The target was a DUF2635 domain-containing protein from Laribacter hongkongensis.

Target sequence: MKTILVIAAPGRVVPQLDLTRVITDAEAVEVPAHTWYLRHLRSGDLLPAEAGDKPAATQPATKRRKGA

Starting antibody Fv, numbered sequentially along each chain: VH: QVQLVQSGAEVKKPGSSVKVSCKASGGTLRNVEISWVRQAPGQGLEWMGGIIPIYDVINYAQKFQGRVTITADESTSTAYMELSSLRSEDTAVYYCARHLLGRRGGNVDIIWGQGTMVTVSS VL: DIQMTQSPSTLSASVGDRVTITCRASQSVDDDLAWYQQKPGKAPKLLIYKASSLQSGVPSRFSGSGSGTEFTLTISSLQPDDFATYYCQQDFSLPLTFGGGTKVEIK

A model of the two together, with the target as the first chain:
Amino acid sequence: MKTILVIAAPGRVVPQLDLTRVITDAEAVEVPAHTWYLRHLRSGDLLPAEAGDKPAATQPATKRRKGA
Amino acid sequence: QVQLVQSGAEVKKPGSSVKVSCKASGGTLRNVEISWVRQAPGQGLEWMGGIIPIYDVINYAQKFQGRVTITADESTSTAYMELSSLRSEDTAVYYCARHLLGRRGGNVDIIWGQGTMVTVSS
Amino acid sequence: DIQMTQSPSTLSASVGDRVTITCRASQSVDDDLAWYQQKPGKAPKLLIYKASSLQSGVPSRFSGSGSGTEFTLTISSLQPDDFATYYCQQDFSLPLTFGGGTKVEIK
Repeated sequence: MKTILVIAAPGRVVPQLDLTRVITDAEAVEVPAHTWYLRHLRSGDLLPAEAGDKPAATQPATKRRKGA
Repeated sequence: QVQLVQSGAEVKKPGSSVKVSCKASGGTLRNVEISWVRQAPGQGLEWMGGIIPIYDVINYAQKFQGRVTITADESTSTAYMELSSLRSEDTAVYYCARHLLGRRGGNVDIIWGQGTMVTVSS
Repeated sequence: DIQMTQSPSTLSASVGDRVTITCRASQSVDDDLAWYQQKPGKAPKLLIYKASSLQSGVPSRFSGSGSGTEFTLTISSLQPDDFATYYCQQDFSLPLTFGGGTKVEIK
């Protein structure tokens, strides 16, 4: 199954197929090209994303506060 | 202004194939879904399938599975639909339609080509 | 597949009439329902998306309502430019499907 990279539109939250995870506007998520996600791309609740559109969030939890 | 310009009318014999092109003039095939919809004379609209070129995601209506091939060439901003094993009931106007994906603001941005008449007759 | 059933199939009306066209889905399509207008020899033109949202550039005499399985397109005061065939289309699941159409004719 092909996968697609998507991010929620600003202020939107879209459930993933397993219903235990969601897609938010904070981070792009790789999901199957399933009709559920394609429907939300057509409705505008999900946006297409490219590797450069969202910071390639590295494995580190980005911001630990270490300083002031 | 993006326009979808389709290839010209075709007359085909039963058993042959037809390939219809759909060029996005003034735009690209990025972040879009291209759908193919046909309409037999005096009949309603029938969705055949679609492609999302940036993902290379292709879906076909089950009725056409095995006879239809949908492709896109991003370098020329052109989508194609090829229908094989033509029958007289495939006589129709074939439309391409572009739906902009993930648009902000909530408005739907859909653009239709002018249609391509394909006549299948002996 | 989700079947979309439109009624009536043909409607005769005069300029100024209020026109109502219905569309029923064989299962829920939430609000993922569009209405199109088509004139002979032309591609369909989007009027309403998401059941009730008016497409930019479409006159305000057009309105849509409904959700789930039953939807309505209303033209509040029919104009000469409105004589055409109207189609509903669900965008909820594949395959995308259209209603059979409603032809609005001059009485």

Every structure and binding outcome described here was predicted by computation, not measured.

## Variant 1: heavy V57W

Heavy Val57 in CDR-H2, which rested against target Lys2 and Ala33, was changed to tryptophan. The variant was predicted to bind more weakly, so the starting Fv remained the working design. No reliable pose emerged to show the new contacts. The indole may simply have been too large for a spot that suited valine.

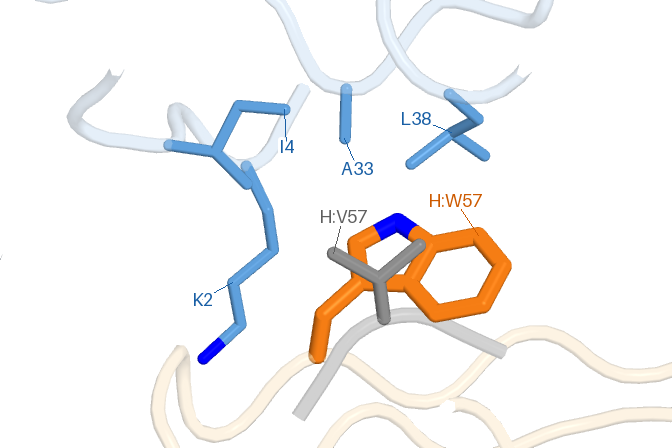
Heavy V57W near target Lys2, Ile4, Ala33 and Leu38, with the old side chain gray, the new one orange and target residues blue. Throughout, dashed lines are the polar contacts of just the one model drawn; the text follows the consensus of the predictions, so the two can differ.

## Variant 2: light D91E

Light Asp91 in CDR-L3, which only grazed target Arg39 and Arg42, was lengthened to glutamate. Predicted affinity was essentially unchanged, and the mutation was not kept. Glu91 engaged the arginines no more closely, although heavy Arg104 picked up a contact with target Gly44. An extra methylene was apparently not enough to make a salt bridge.

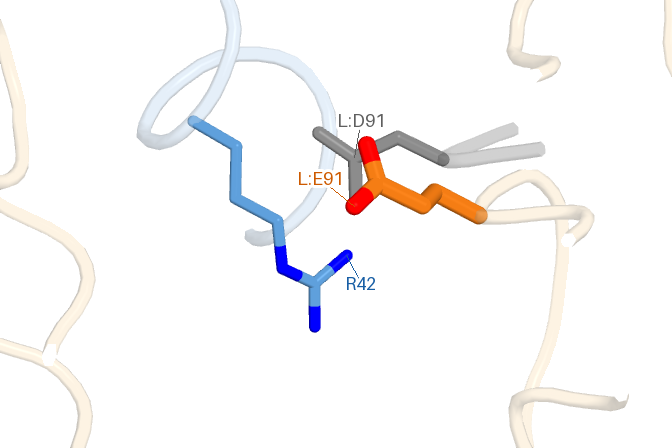
Light D91E beside target Arg42.

## Variant 3: heavy H99Q and R103K

In CDR-H3, heavy His99 became glutamine and heavy Arg103 became lysine. The histidine had leaned on target Arg42 and hydrogen-bonded to its backbone, while the arginine had brushed target Ser43 and Gly44. This pair ranked higher and entered the working design.

Gln99 preserved the histidine's interactions, Lys103 lightly touched target Arg42, Ser43 and Gly44, and heavy Arg104 settled against target Gly44. The loop may have fitted the end of the target helix better, but neither mutation was tested alone, so neither could be given the credit.

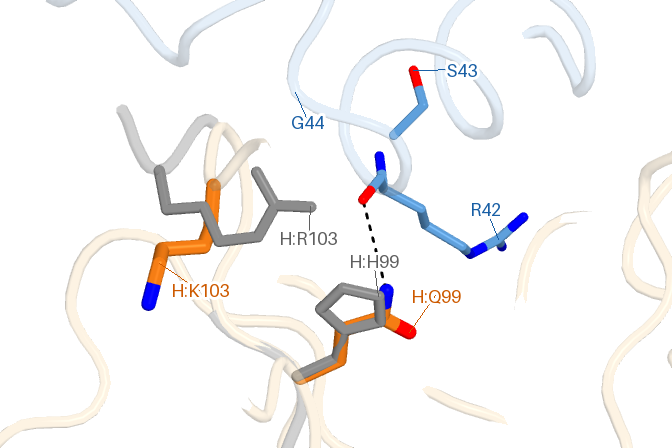
Heavy H99Q and R103K with target Arg42, Ser43 and Gly44.

## Variant 4: heavy N31G and E33Y

In CDR-H1, glycine replaced heavy Asn31, which lay against target Pro48, and tyrosine replaced heavy Glu33, which formed a salt bridge with target Arg42. The modelled interface deteriorated, and both mutations were dropped.

Gly31 made no lasting contact, and Tyr33 lay against Arg42 without balancing its charge. Other contacts shifted, including a new salt bridge from light Asp91 to that arginine, but evidently did not compensate. Either mutation, or both, could have been responsible.

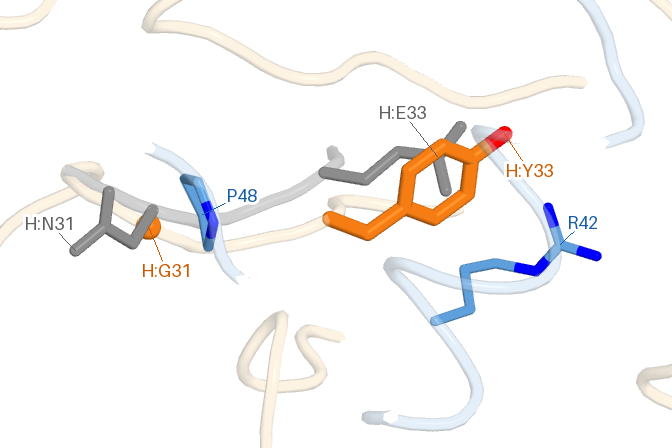
Heavy N31G and E33Y with target Arg42 and Pro48.

## Variant 5: heavy L101F

Heavy Leu101 in CDR-H3, nestled against target Leu41, Arg42 and Pro48, was swapped for phenylalanine. Predicted affinity decreased, so leucine stayed. The ring reached the same residues, but neighbouring heavy Gly102 lost its backbone hydrogen bond to target Leu41. The added bulk probably nudged the loop out of position.

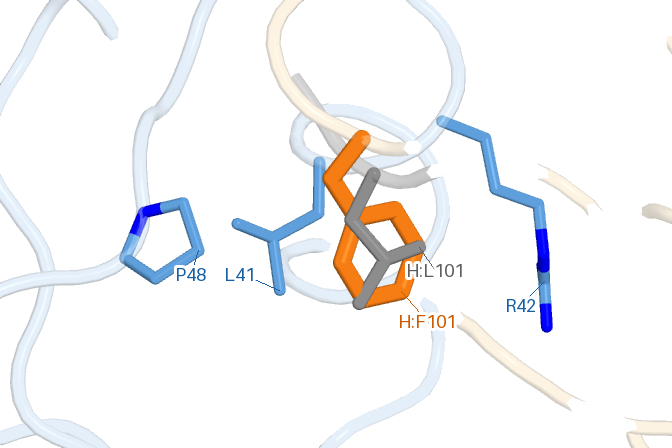
Heavy L101F among target Leu41, Arg42 and Pro48.

## Variant 6: heavy R104S

Heavy Arg104 in CDR-H3 touched target Gly44 and sat near the like charge of target Arg12. With serine in its place, the variant ranked about level with the working design and was not adopted. Ser104 still touched Gly44. That contact apparently needed no long side chain, and any repulsion from Arg12 seemed to cost little.

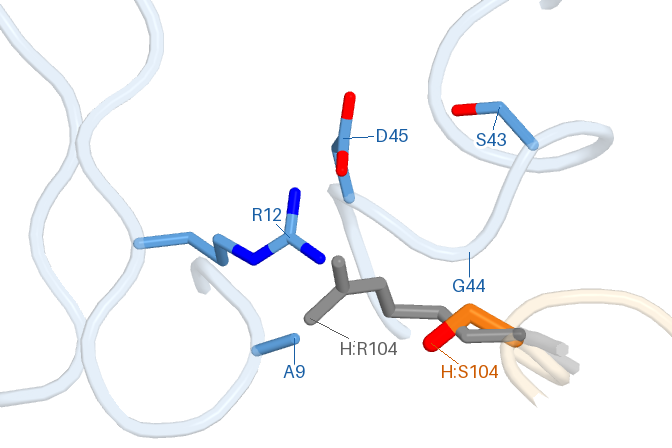
Heavy R104S with target Ala9, Arg12, Ser43, Gly44 and Asp45.

## Variant 7: light L94T

Light Leu94 in CDR-L3, in marginal contact with target Thr35 and Arg42, was mutated to threonine. The variant was predicted to bind more tightly and became the working design. Thr94 was just as peripheral, so the contacts did not explain the gain. A smaller, polar residue may have been more comfortable at this polar edge.

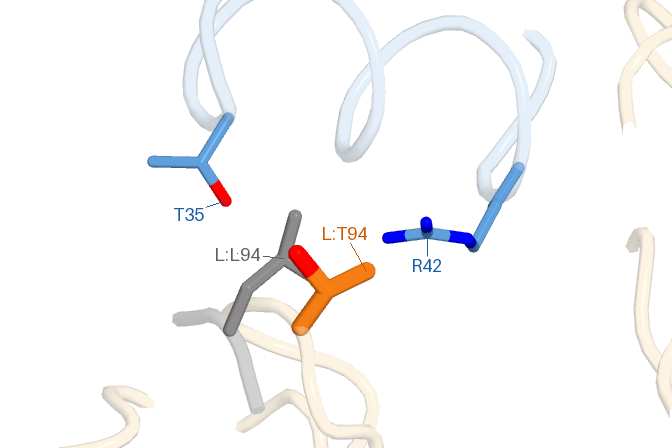
Light L94T near target Thr35 and Arg42.

## Variant 8: heavy N31W

Heavy Asn31, which sat against target Pro48, was enlarged to tryptophan. The result ranked lower and was set aside. Trp31 kept the Pro48 contact and spread onto target Ala49, Glu50 and Lys63. Covering charged side chains with a largely nonpolar ring may have cost more than the wider footprint returned.

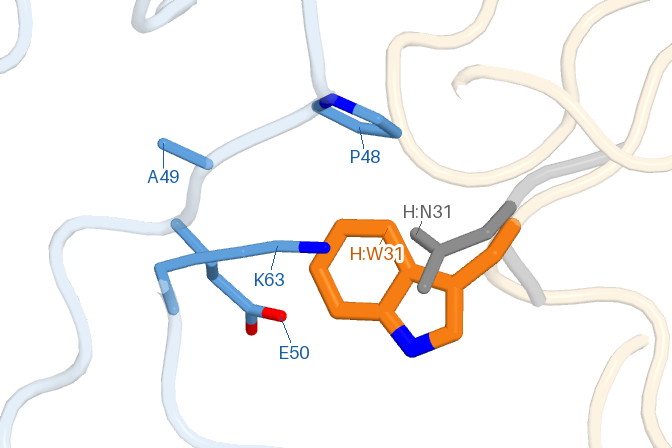
Heavy N31W with target Pro48, Ala49, Glu50 and Lys63.

## Variant 9: heavy T28S

Heavy Thr28 in CDR-H1, which had no consistent contact with the target, became serine. Predicted affinity stayed about the same, and threonine was retained. Ser28 did not engage the target either, which probably explains why losing a methyl group mattered so little.

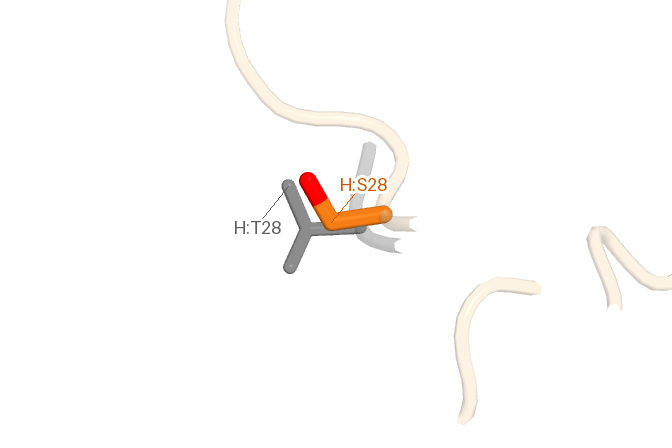
Heavy T28S, with no target residue close enough to be drawn.

## Variant 10: heavy E33Q

Heavy Glu33, the salt-bridge partner of target Arg42, was changed to glutamine. Predicted affinity was far lower, and the mutation was rejected. The variant could not be placed on the target with any certainty. Since glutamine has nearly the shape of glutamate, the result pointed to the negative charge as the important feature.

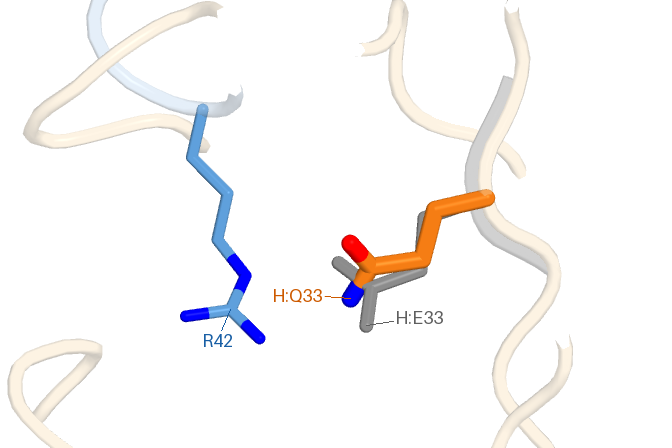
Heavy E33Q with target Arg42, the variant laid onto the earlier design's pose.

## Variant 11: heavy I54K

Lysine replaced heavy Ile54, a CDR-H2 residue resting on target Pro48. The ranking hardly moved, and the working design kept isoleucine. Lys54 maintained the Pro48 contact and added a salt bridge to target Glu50, while heavy Arg104 reached target Ala9. The new ion pair may have only just repaid the cost of desolvating and ordering a flexible side chain.

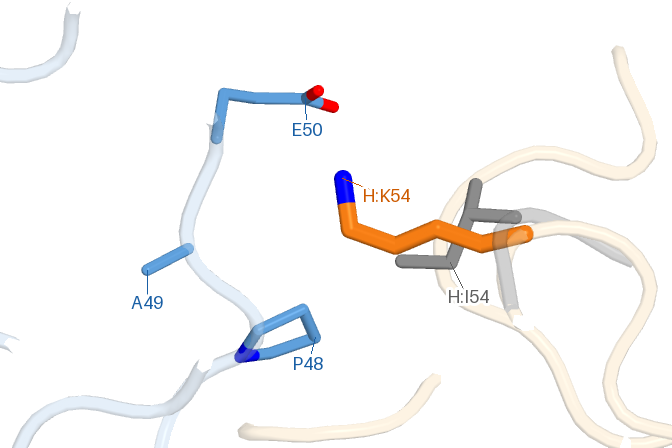
Heavy I54K beside target Pro48, Ala49 and Glu50.

## Variant 12: heavy V108P

Heavy Val108 in CDR-H3, which made no sustained contact with the target, was mutated to proline. The modelled interface improved, and the mutation was carried forward.

Pro108 also stayed off the target, but contacts changed elsewhere. Heavy Gly106 gained a backbone-to-backbone hydrogen bond with target Ser43, and heavy Tyr55 gained a hydrogen bond to the backbone of target Ala49. Heavy Gln99 lost its hydrogen bond to target Arg42, and heavy Arg104 was no longer close to target Arg12. Proline restricts the backbone, so it plausibly acted by favoring a loop shape that fitted better.

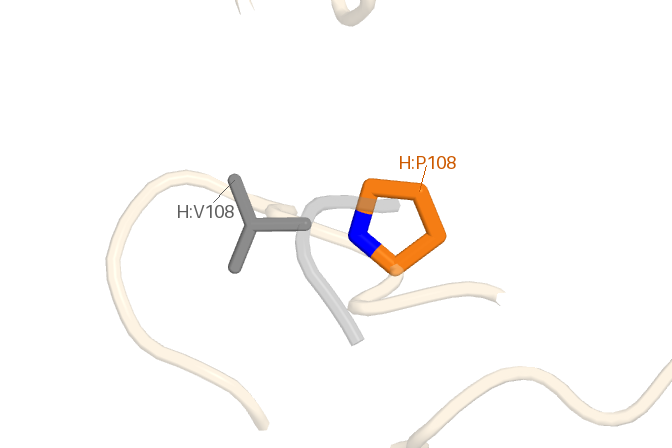
Heavy V108P, with the old binder laid onto the new pose and no target residue close enough to be drawn.

## Variant 13: heavy E33Y

Heavy Glu33, still paired with target Arg42, was changed to tyrosine, this time on its own. The variant was predicted to bind far more weakly and was discarded. Tyr33 found no stable contact, and heavy Tyr55 lost its hydrogen bond to target Ala49. New packing of heavy Val57 against target Leu38 and heavy Gln99 against target Arg42 was apparently a poor substitute for the salt bridge.

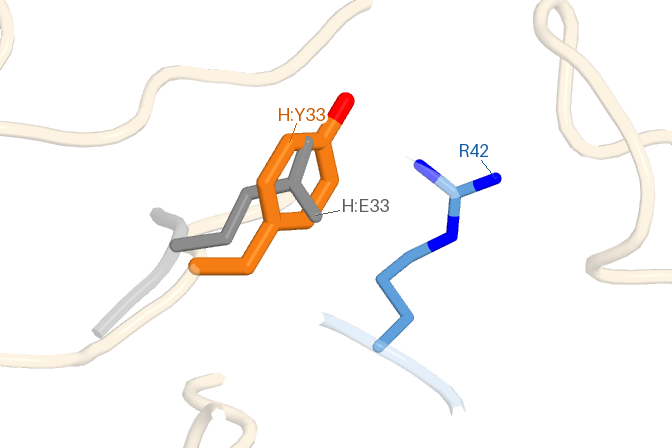
Heavy E33Y beside target Arg42.

## Variant 14: heavy E33D

Heavy Glu33 was shortened to aspartate, preserving the charge that faced target Arg42. Predicted affinity decreased, so glutamate stayed. Asp33 still made the salt bridge, and heavy Gln99 and light Phe92 gained contacts with the same arginine, but heavy Tyr55 lost its hydrogen bond to target Ala49. The shorter acid may have reached its partner only by shifting the fit elsewhere.

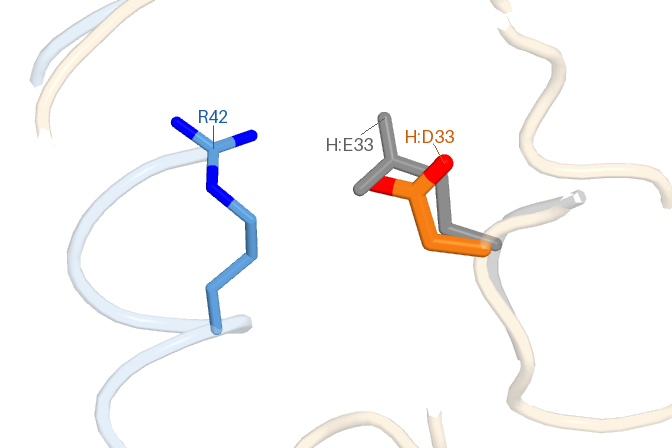
Heavy E33D beside target Arg42.

## Variant 15: heavy G102P

Proline was placed at heavy Gly102 in CDR-H3, whose backbone was hydrogen-bonded to that of target Leu41. This variant ranked far lower and was not kept.

Pro102 pressed against target Gly44, and the Leu41 bond disappeared. Heavy Tyr55 and Lys103 found new backbone hydrogen bonds, but the links from heavy Asn31, Tyr55 and Gly106 to target Pro48, Ala49 and Ser43, respectively, were lost. Proline lacks an amide hydrogen and cannot adopt many of glycine's conformations, and either limitation could have disrupted the loop.

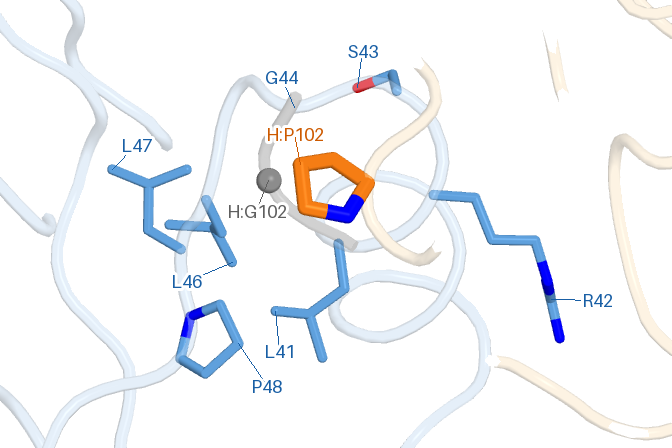
Heavy G102P with target Leu41 to Gly44 and Leu46 to Pro48.

## Variant 16: heavy Y55F and D56R

In CDR-H2, heavy Tyr55 became phenylalanine and heavy Asp56 became arginine. The tyrosine had lain across target Ile4, Leu5 and Pro48, hydrogen-bonding to the backbone of Leu5 and Ala49. The aspartate had held target Lys2 through a salt bridge and a backbone hydrogen bond. Predicted affinity was lower, and neither mutation was retained.

Phe55 kept the packing but, lacking a hydroxyl, lost the hydrogen bonds. Arg56 scarcely reached Lys2, whose charge it now shared. Both losses were plausible causes, and their effects could not be separated.

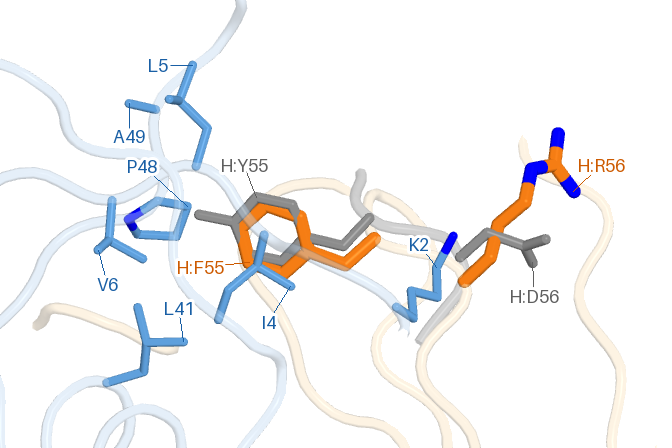
Heavy Y55F and D56R with target residues including Lys2, Ile4, Leu5, Pro48 and Ala49.

## The final design and what the target wants

The best design was variant 12, which carried heavy H99Q, R103K and V108P together with light L94T. It ranked far higher than the starting Fv, and its interface was predicted with moderate confidence.

Final sequence: VH: QVQLVQSGAEVKKPGSSVKVSCKASGGTLRNVEISWVRQAPGQGLEWMGGIIPIYDVINYAQKFQGRVTITADESTSTAYMELSSLRSEDTAVYYCARQLLGKRGGNPDIIWGQGTMVTVSS VL: DIQMTQSPSTLSASVGDRVTITCRASQSVDDDLAWYQQKPGKAPKLLIYKASSLQSGVPSRFSGSGSGTEFTLTISSLQPDDFATYYCQQDFSTPLTFGGGTKVEIK

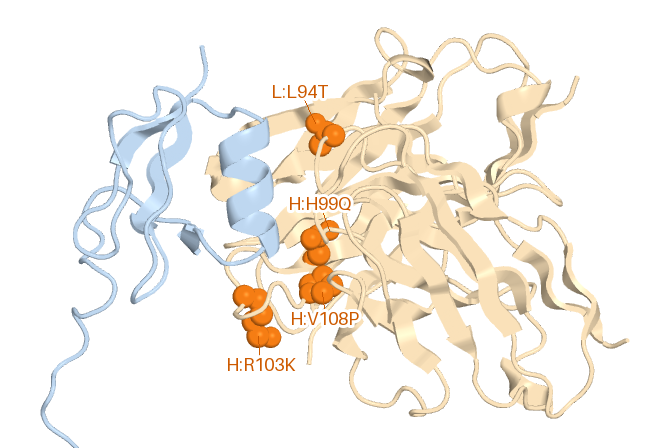
The whole final complex, with the target pale blue, the binder pale orange and the side chains that differ from the start as orange spheres.

The predictions favored acidic residues facing the target's basic ones. The clearest case was glutamate at heavy 33 opposite target Arg42, where neutral replacements ranked far lower when tested alone and even aspartate fell short. Light Asp30 and Asp32 paired with target Arg39, which also lay against light Phe92, and heavy Arg30 paired with target Glu50, though these binder positions were never varied. Heavy Asp56 at target Lys2 and heavy Tyr55, with a ring for packing and a hydroxyl for the target backbone, were supported only as a pair.

At the nonpolar contacts and the end of the helix, the models preferred modest side chains and close backbone pairing. That meant valine at heavy 57, leucine at heavy 101 against target Leu41 and Arg42, and glycine at heavy 102, with heavy Gly106 bonding to target Ser43. They argued against larger aromatics at heavy 31, 57 and 101, and strongly against proline at heavy 102. Added contacts alone did not ensure higher predicted affinity. The gains came from keeping the salt bridges and core packing while adjusting CDR-H3 and the edge of CDR-L3, including a proline placed away from the target surface.